Changing a minibinder against a Sphingomonadales histidine phosphatase

The covered surface of the target, a histidine phosphatase family protein from Sphingomonadales, was made mostly of loops. It included a pocket lined with arginines and histidines, a rim bearing aspartates and a tryptophan, and a neighbouring hydrophobic patch. The binder had 68 residues. Every structure, and every gain, loss or tie described here, was a computational estimate rather than a measurement.

Target sequence: MKRLALLRHAKSDWDAGASSDFDRPICDEGRTAAQAMGRYIKHSCGEYRHALVSPARRCCETFDAVCCEFDEAPEKVLEDRIYLASAGTLLELVQAQDDGFDELLLVGHNPGLTFLALDLIRLDDNVSDRERIAAKFPTAGFVQLECDVSHWSDVCSSGCDLKLRRYPIEELS

Starting binder: FLKLVKRFLKKKIYTEEAWEILKGLFKENAKSLTDEELKLFKDFVFKYKKAKKAKGEDDDEDDDLYDF

Backbone model:
Amino acid sequence: MKRLALLRHAKSDWDAGASSDFDRPICDEGRTAAQAMGRYIKHSCGEYRHALVSPARRCCETFDAVCCEFDEAPEKVLEDRIYLASAGTLLELVQAQDDGFDELLLVGHNPGLTFLALDLIRLDDNVSDRERIAAKFPTAGFVQLECDVSHWSDVCSSGCDLKLRRYPIEELS
Amino acid sequence: FLKLVKRFLKKKIYTEEAWEILKGLFKENAKSLTDEELKLFKDFVFKYKKAKKAKGEDDDEDDDLYDF
Repeated sequence: MKRLALLRHAKSDWDAGASSDFDRPICDEGRTAAQAMGRYIKHSCGEYRHALVSPARRCCETFDAVCCEFDEAPEKVLEDRIYLASAGTLLELVQAQDDGFDELLLVGHNPGLTFLALDLIRLDDNVSDRERIAAKFPTAGFVQLECDVSHWSDVCSSGCDLKLRRYPIEELS
Repeated sequence: FLKLVKRFLKKKIYTEEAWEILKGLFKENAKSLTDEELKLFKDFVFKYKKAKKAKGEDDDEDDDLYDF
């Protein structure tokens, strides 16, 4: 059993004066949402021990805000290929992961995250939640997939069950 | 899509008309866009928003779609 969690970066700040998209930070509202999601993740699925994180500032800041709620920070790997990646590239990265661990947190960007989730979820599984992801995978949104495989390289289209979907609006109320 | 976004970036065409054209094409093709296309479109979005802010125009953009 491999568990893959997808986390979209928190709401970013367009007014902070960043010189590039890569350096654009999260806003205060986004940080609050990410911290709430960290508390949710800790209590609902446990602390992830391994994470692949886009090096974009907004993804790193989101990861830090989520993990500040954990008792122990996961092992973070900054992976340049996640930055604005397509779903195909994200799947390649997941399939290349070390089988020594069974849980992975991927922090990245849309639309790649949305299409990766929709590609991996079994077509007849949880149709309502699948449609909700297709309609909107918001900033700081969280999706956990369970893939009944022994190797990351065996993660494939329609091979996973959607176990959890949680969005920050649900946590901040 | 690739040819058009490259042209708008090269010629620095950051008008609302250019934005609406690219936005429509992005929505139609999002699933099939390559890593290169996604990065170029994001570069356009960033520069378009900077140009709009420099004119003092209010940006009422849906961040869920364009804050990638």

At the start, the binder's second helix lay against target Pro111 and Phe115. Its third helix ran from target Ser86 past Leu84 to Trp14, and its acidic tail reached toward target Arg8, His9, Arg24 and Arg58. Each design was compared with the best so far, called the working design. All changes were in the binder.

The first design combined Lys31Pro and Thr34Ser. Lys31 had rested against target Phe115, while Thr34 had no lasting contact. Note on this pair: predicted binding stayed put. Proline kept the Phe115 contact, suggesting that it needed no positive charge, and Ser34 stayed clear of the target. Neither change was kept.

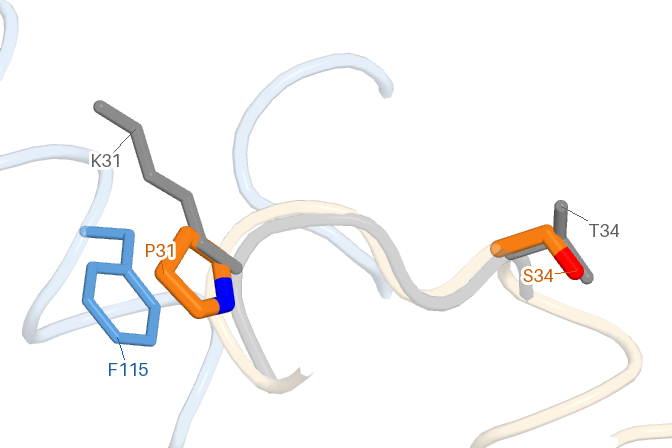
Lys31Pro and Thr34Ser with target Phe115, showing old side chains in gray, new ones in orange and target residues in blue. Only one of the repeated predictions is pictured each time, with dashes for its possible hydrogen bonds; the discussion ignores those that don't recur across predictions.

Next came Lys39Met, Lys49Arg and Lys53Gln in the third helix. Lys39 had lain against target Tyr83 and Leu84, Lys49 against Trp14, and Lys53 had formed a salt bridge with Asp15. Given these changes, the model expected unaltered binding, and they were dropped. Met39 and Arg49 kept the same partners, and Gln53 hydrogen-bonded to target Asp15. Long side chains probably supplied similar surfaces with or without a charge.

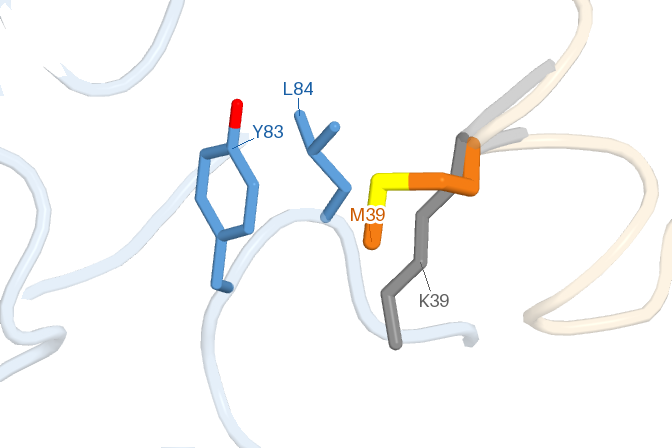
Lys39Met beside target Tyr83 and Leu84.

Phe26Gln and Lys53Tyr replaced the ring against target Pro111 and the lysine paired with target Asp15. Predicted engagement of the target by this variant waned sharply. The binder could not be placed reliably, so no new contacts could be read. Losing the ring, the salt bridge or both may have been responsible.

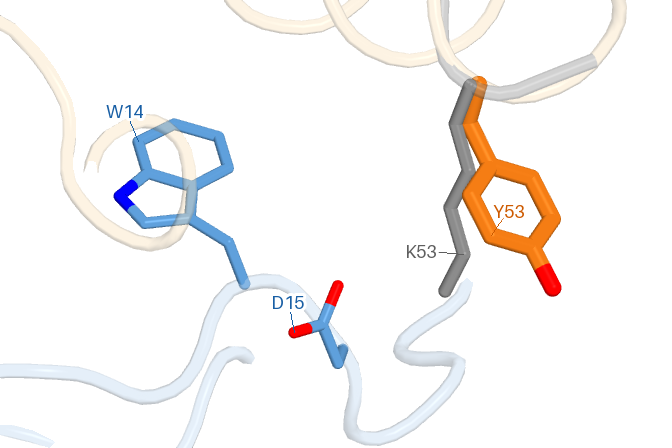
Lys53Tyr, overlaid on the earlier design's pose, with target Trp14 and Asp15.

Leu33Glu and Leu38Tyr followed. Leu33 had only grazed target Ser86, whereas Leu38 had sat against Ser86 and Pro111. Note on these changes: predicted binding went far down. No dependable arrangement of the complex emerged. Tyrosine may have been too bulky for the leucine's place, or glutamate may have disturbed the binder's loop.

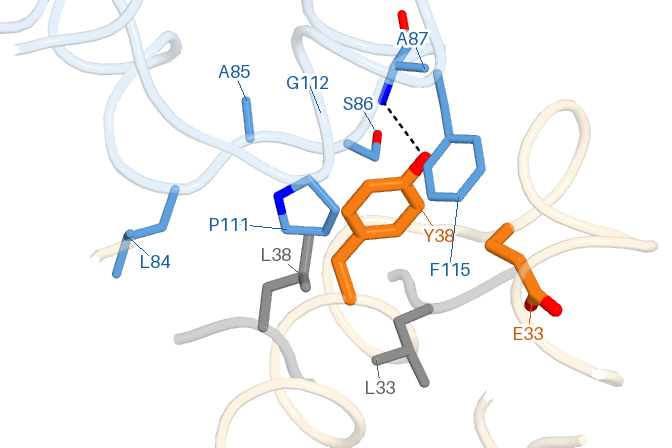
Leu38Tyr and Leu33Glu near target Leu84, Ser86, Pro111 and Phe115.

Another design paired Lys42Trp with Phe46Asn. Lys42 had touched target Leu84 and formed a salt bridge with Asp21, but also lay near the positive Arg24 and Arg58. Phe46 had covered target Ser19, Ser20 and Asp21. Given this pair, the model expected greatly diminished binding. The binder's position became uncertain, perhaps because tryptophan crowded the interface or asparagine left the loop uncovered.

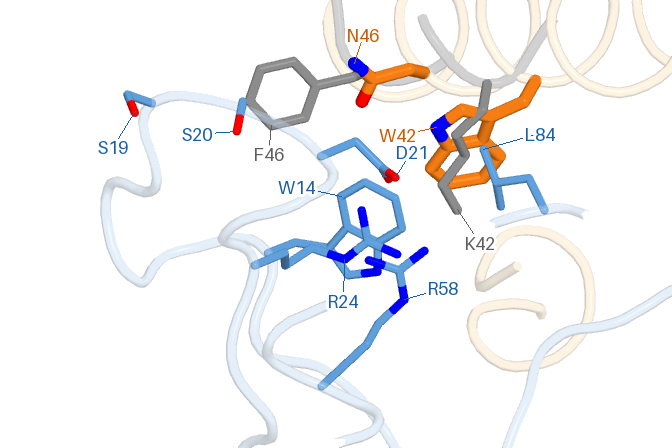
Lys42Trp and Phe46Asn with target Ser19, Ser20, Asp21, Arg24, Arg58 and Leu84.

Ala30Val and Leu33Met altered the alanine against target Phe115 and the leucine brushing target Ser86. Predicted engagement persisted essentially unchanged. Val30 reached target Pro111 as well as Phe115, and Met33 remained marginal. Binder Phe68 gained contact with Pro111 as Phe26 lost it, so the packing seemed merely redistributed. The starting binder remained the working design.

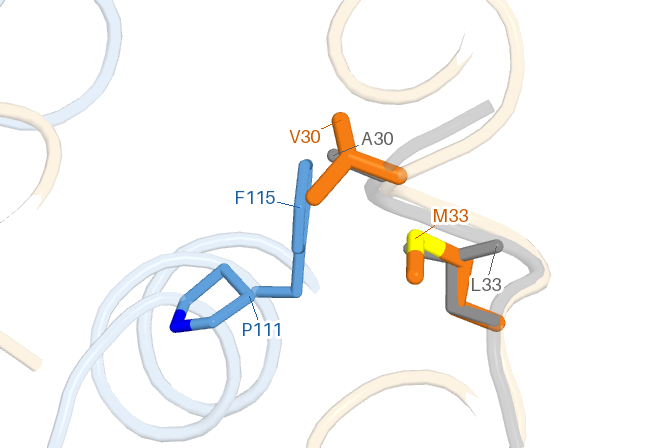
Ala30Val and Leu33Met with target Pro111 and Phe115.

Lys42Ala, Lys49Val and Asp63Asn were then made together. Lys42 had sat among target Asp21, Leu84, Arg24 and Arg58, Lys49 against Trp14, and Asp63 had paired with Lys11. Note on this trio: predicted binding went up, and it became the working design. Ala42 touched only target Leu84, Val49 stayed on Trp14, and Asn63 scarcely reached Lys11. The backbone of binder Phe68 gained hydrogen bonds to target His9 and His109, although some other tail contacts disappeared. Removing a positive charge near the arginines may have outweighed the lost salt bridges, but no change was tested alone.

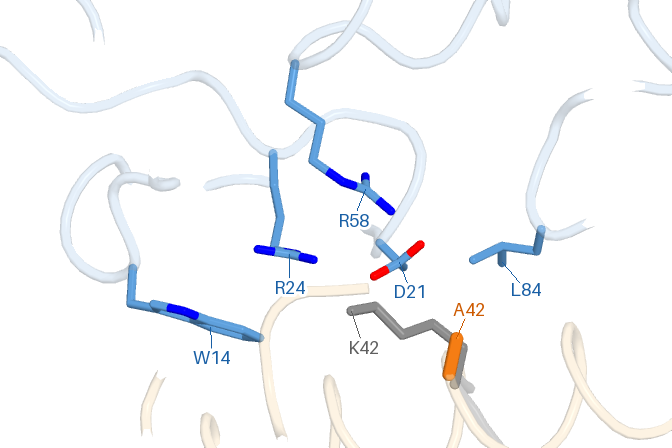
Lys42Ala with target Trp14, Asp21, Arg24, Arg58 and Leu84.

On that background came Lys39Glu, Ala42Leu and Phe46Trp. Lys39 had contacted target Tyr83 and Leu84, with a hydrogen bond to the Tyr83 backbone. Ala42 had touched target Leu84, and Phe46 had spread across Trp14, Ala18 through Asp21, and Arg24. Given these changes, the model expected much diminished binding. It offered no trustworthy placement. Two enlarged side chains a helical turn apart may not have fitted, and the charge reversal could also have contributed.

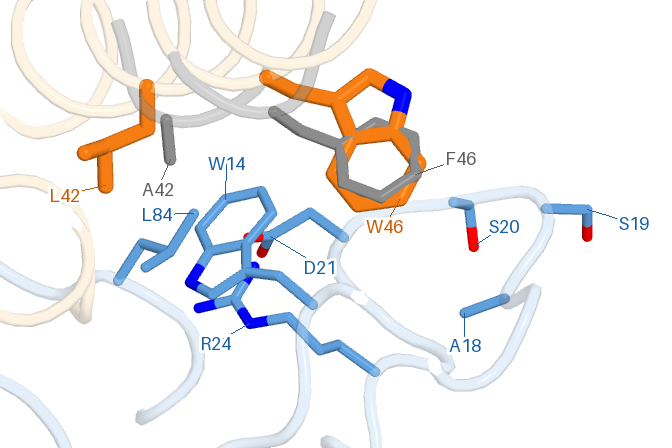
Phe46Trp and Ala42Leu with target Trp14, Ala18 through Asp21, Arg24 and Leu84.

Lys31Trp and Val49Leu changed the residues facing target Phe115 and Trp14, respectively. Predicted engagement by this variant held about level, and it was set aside. Both replacements kept their aromatic partners, while contacts elsewhere shifted in both directions. Extra hydrophobic bulk apparently offered little at these sites.

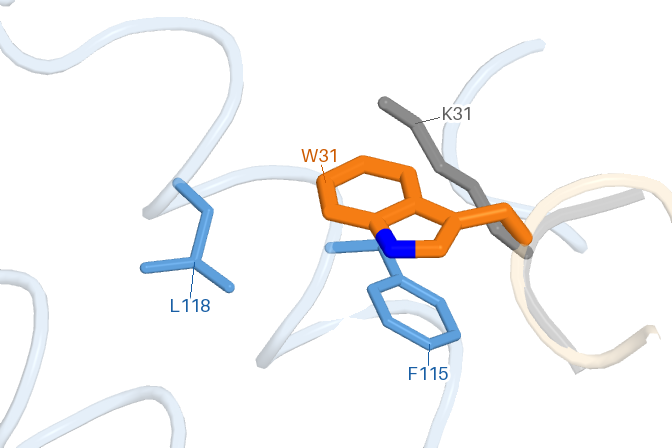
Lys31Trp beside target Phe115 and Leu118.

The same positions, Lys31 against target Phe115 and Val49 against target Trp14, next received Lys31Pro and Val49Lys. Note on this pair: predicted binding went up. It became the working design, with the original lysine back at 49. Both residues kept their partners. In the tail, Asp64 gained a hydrogen bond to the target Thr139 backbone, and the backbones of Asp67 and Phe68 bonded to target His9 and Arg24, respectively. Lysine can lie favorably along a tryptophan ring, and proline may have stiffened the end of the second helix. However, Lys31Pro had brought no gain alongside Thr34Ser, and the local contacts did not explain the improvement.

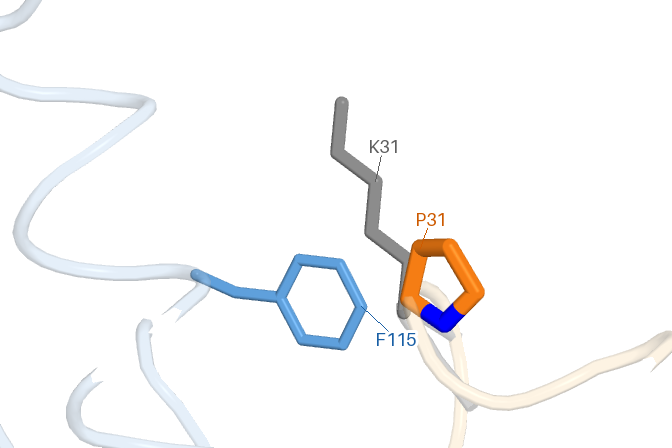
Lys31Pro beside target Phe115.

Lys39Gln, Phe46Leu and Lys53Glu followed. Lys39 had lain against target Tyr83 and Leu84, Phe46 across Ala18 through Asp21 and Arg24, and Lys53 had paired with Asp15. Given this set, the model expected strongly diminished binding. Gln39 kept its partners and bonded to the target Tyr83 backbone, but Leu46 reached only Trp14 and Ser20. Glu53 put a negative charge beside target Asp15. Reduced loop coverage and charge repulsion were both plausible causes.

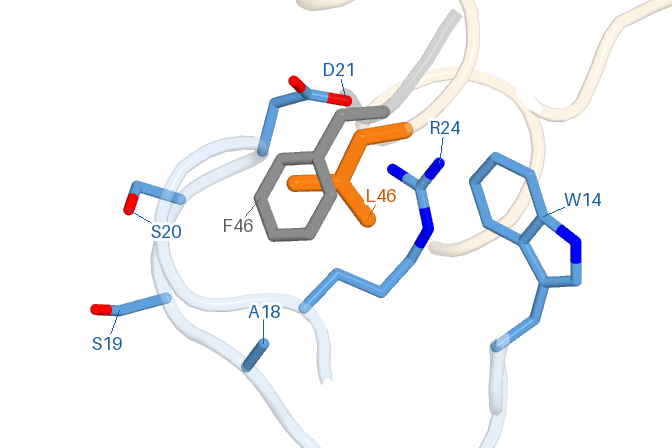
Phe46Leu with target Trp14, Ala18 through Asp21, and Arg24.

Phe26Tyr, Ala30Val and Phe68Leu were tried together. Phe26 had touched target Pro111, and Ala30 had touched Phe115. Phe68 had rested against target Leu84 and Pro111, its backbone bonded to His9, Arg24 and Arg58. Predicted engagement persisted at about the same level, so the working design stood. Tyr26 only skimmed target Pro111, which Val30 now reached. Leu68 kept both hydrophobic partners, with backbone bonds to target His9 and His109, suggesting that an aromatic ring was dispensable there.

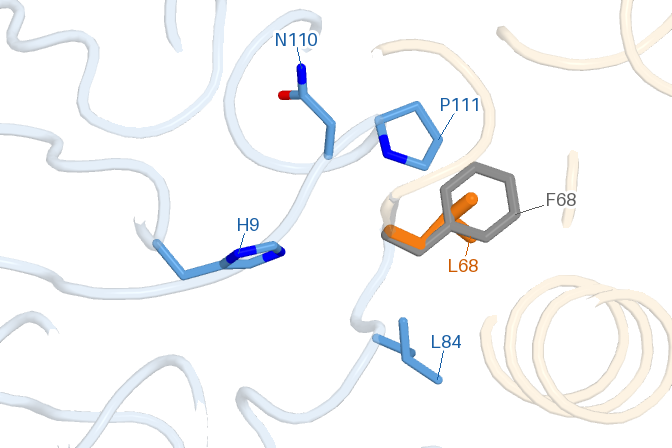
Phe68Leu with target His9, Leu84, Asn110 and Pro111.

Ala42Gln and Lys49Tyr replaced the residues against target Leu84 and Trp14. Note on these changes: predicted binding went down. This happened although Gln42 hydrogen-bonded to target Asp21 and Tyr49 to Asp15, each keeping its earlier partner. Binder Asp64 lost its salt bridge with target Arg8, and Phe46 lost touch with Ala18. The larger residues may have shifted the binder at a cost that the new bonds did not repay.

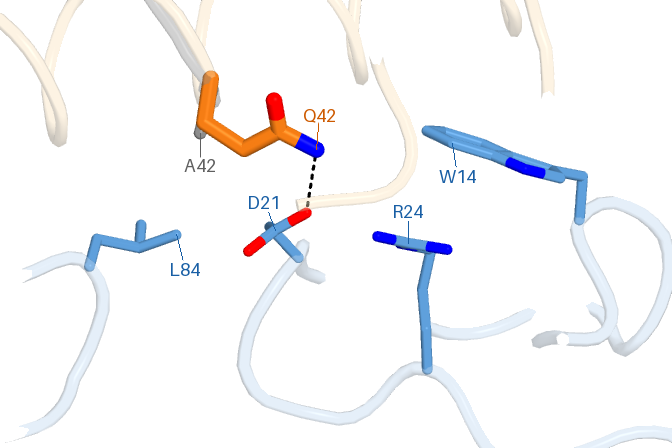
Ala42Gln with target Trp14, Asp21, Arg24 and Leu84.

Phe26Lys came with Asp64Glu. Phe26 had met target Pro111, while Asp64 had formed salt bridges with Arg8 and Lys136, hydrogen-bonded to Arg8 and Thr139, and touched Pro138. Given this pair, the model expected severely diminished binding. Lys26 made no lasting contact. Glu64 kept the target Arg8 salt bridge and a bond to Thr139, but lost the Lys136 salt bridge and the backbone bonds, and approached the negative Glu171. Its extra length probably suited the site poorly, though the missing ring could have mattered as much.

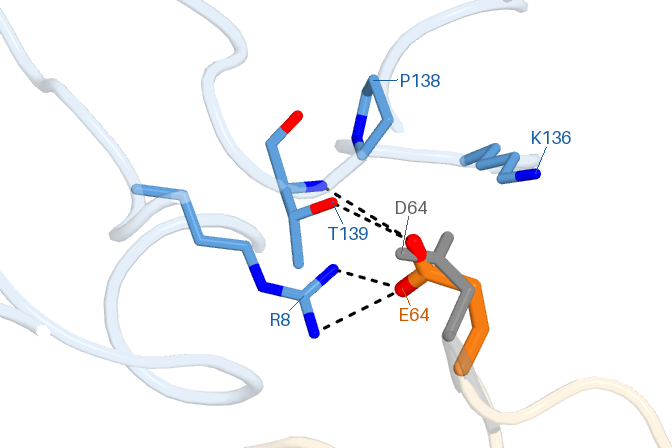
Asp64Glu with target Arg8, Lys136, Pro138 and Thr139.

Pro31Arg, Asp35Glu and Phe68Tyr were also combined. Pro31 had touched target Phe115, Asp35 had hydrogen-bonded to Ser86 and Thr89, and Phe68 had lain against Leu84 and Pro111 with its backbone in the pocket. Predicted engagement by this variant waned steeply. Arg31 stayed on target Phe115 and Glu35 kept the hydrogen bonds, but Tyr68 lost Leu84 and the Arg24 bond. Binder Phe26, Leu38 and Ala42 also lost contacts. The longer acid or the added hydroxyl may have pried the hydrophobic surfaces apart.

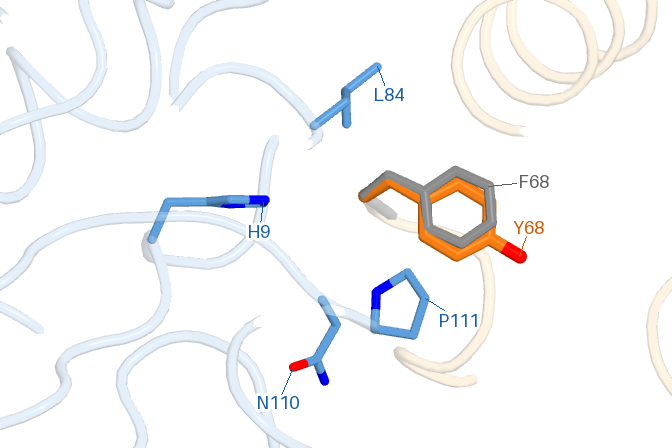
Phe68Tyr with target His9, Leu84, Asn110 and Pro111.

The best design overall was the tenth, which differed from the start by Lys31Pro, Lys42Ala and Asp63Asn. Its predicted binding was far better than the starting binder's, and its interface was modelled with confidence.

Final binder: FLKLVKRFLKKKIYTEEAWEILKGLFKENAPSLTDEELKLFADFVFKYKKAKKAKGEDDDEDNDLYDF

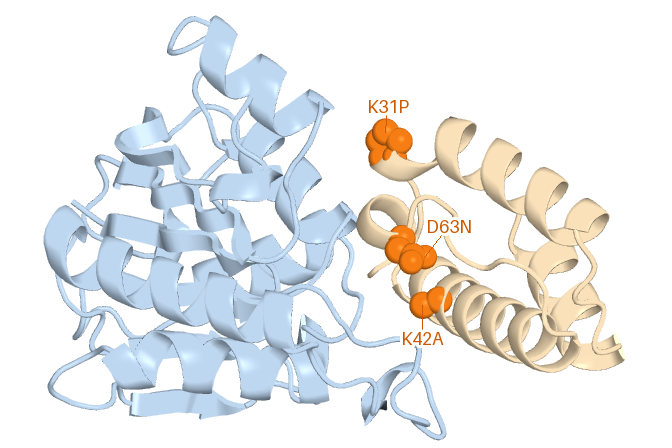
The whole final complex, with the target pale blue, the binder pale orange and side chains differing from the start as orange spheres.

For this target, the predictions favored an acidic tail in the basic pocket, with binder Asp64 at target Arg8, Lys136 and Thr139, and Asp67 at Ser12 and Arg24. They favored phenylalanine or leucine at binder position 68, against target Leu84 and Pro111. Along the helices, they favored an aromatic ring at 26, aspartate at 35 for target Ser86 and Thr89, leucine at 38, a small residue at 42, and phenylalanine at 46 over the target's Ala18 to Asp21 loop. Lysine at 53, or possibly glutamine, suited target Asp15. Positions 31 and 49, facing target Phe115 and Trp14, were more permissive, with proline and lysine the preferred pair.

The predictions disfavored designs with more bulk at binder positions 38 or 42, any tested replacement of Phe46, a nonaromatic polar residue at 26, longer acids at 35 or 64, glutamate at 53, or tyrosine at 68. Because every design combined changes, these preferences remained inferences.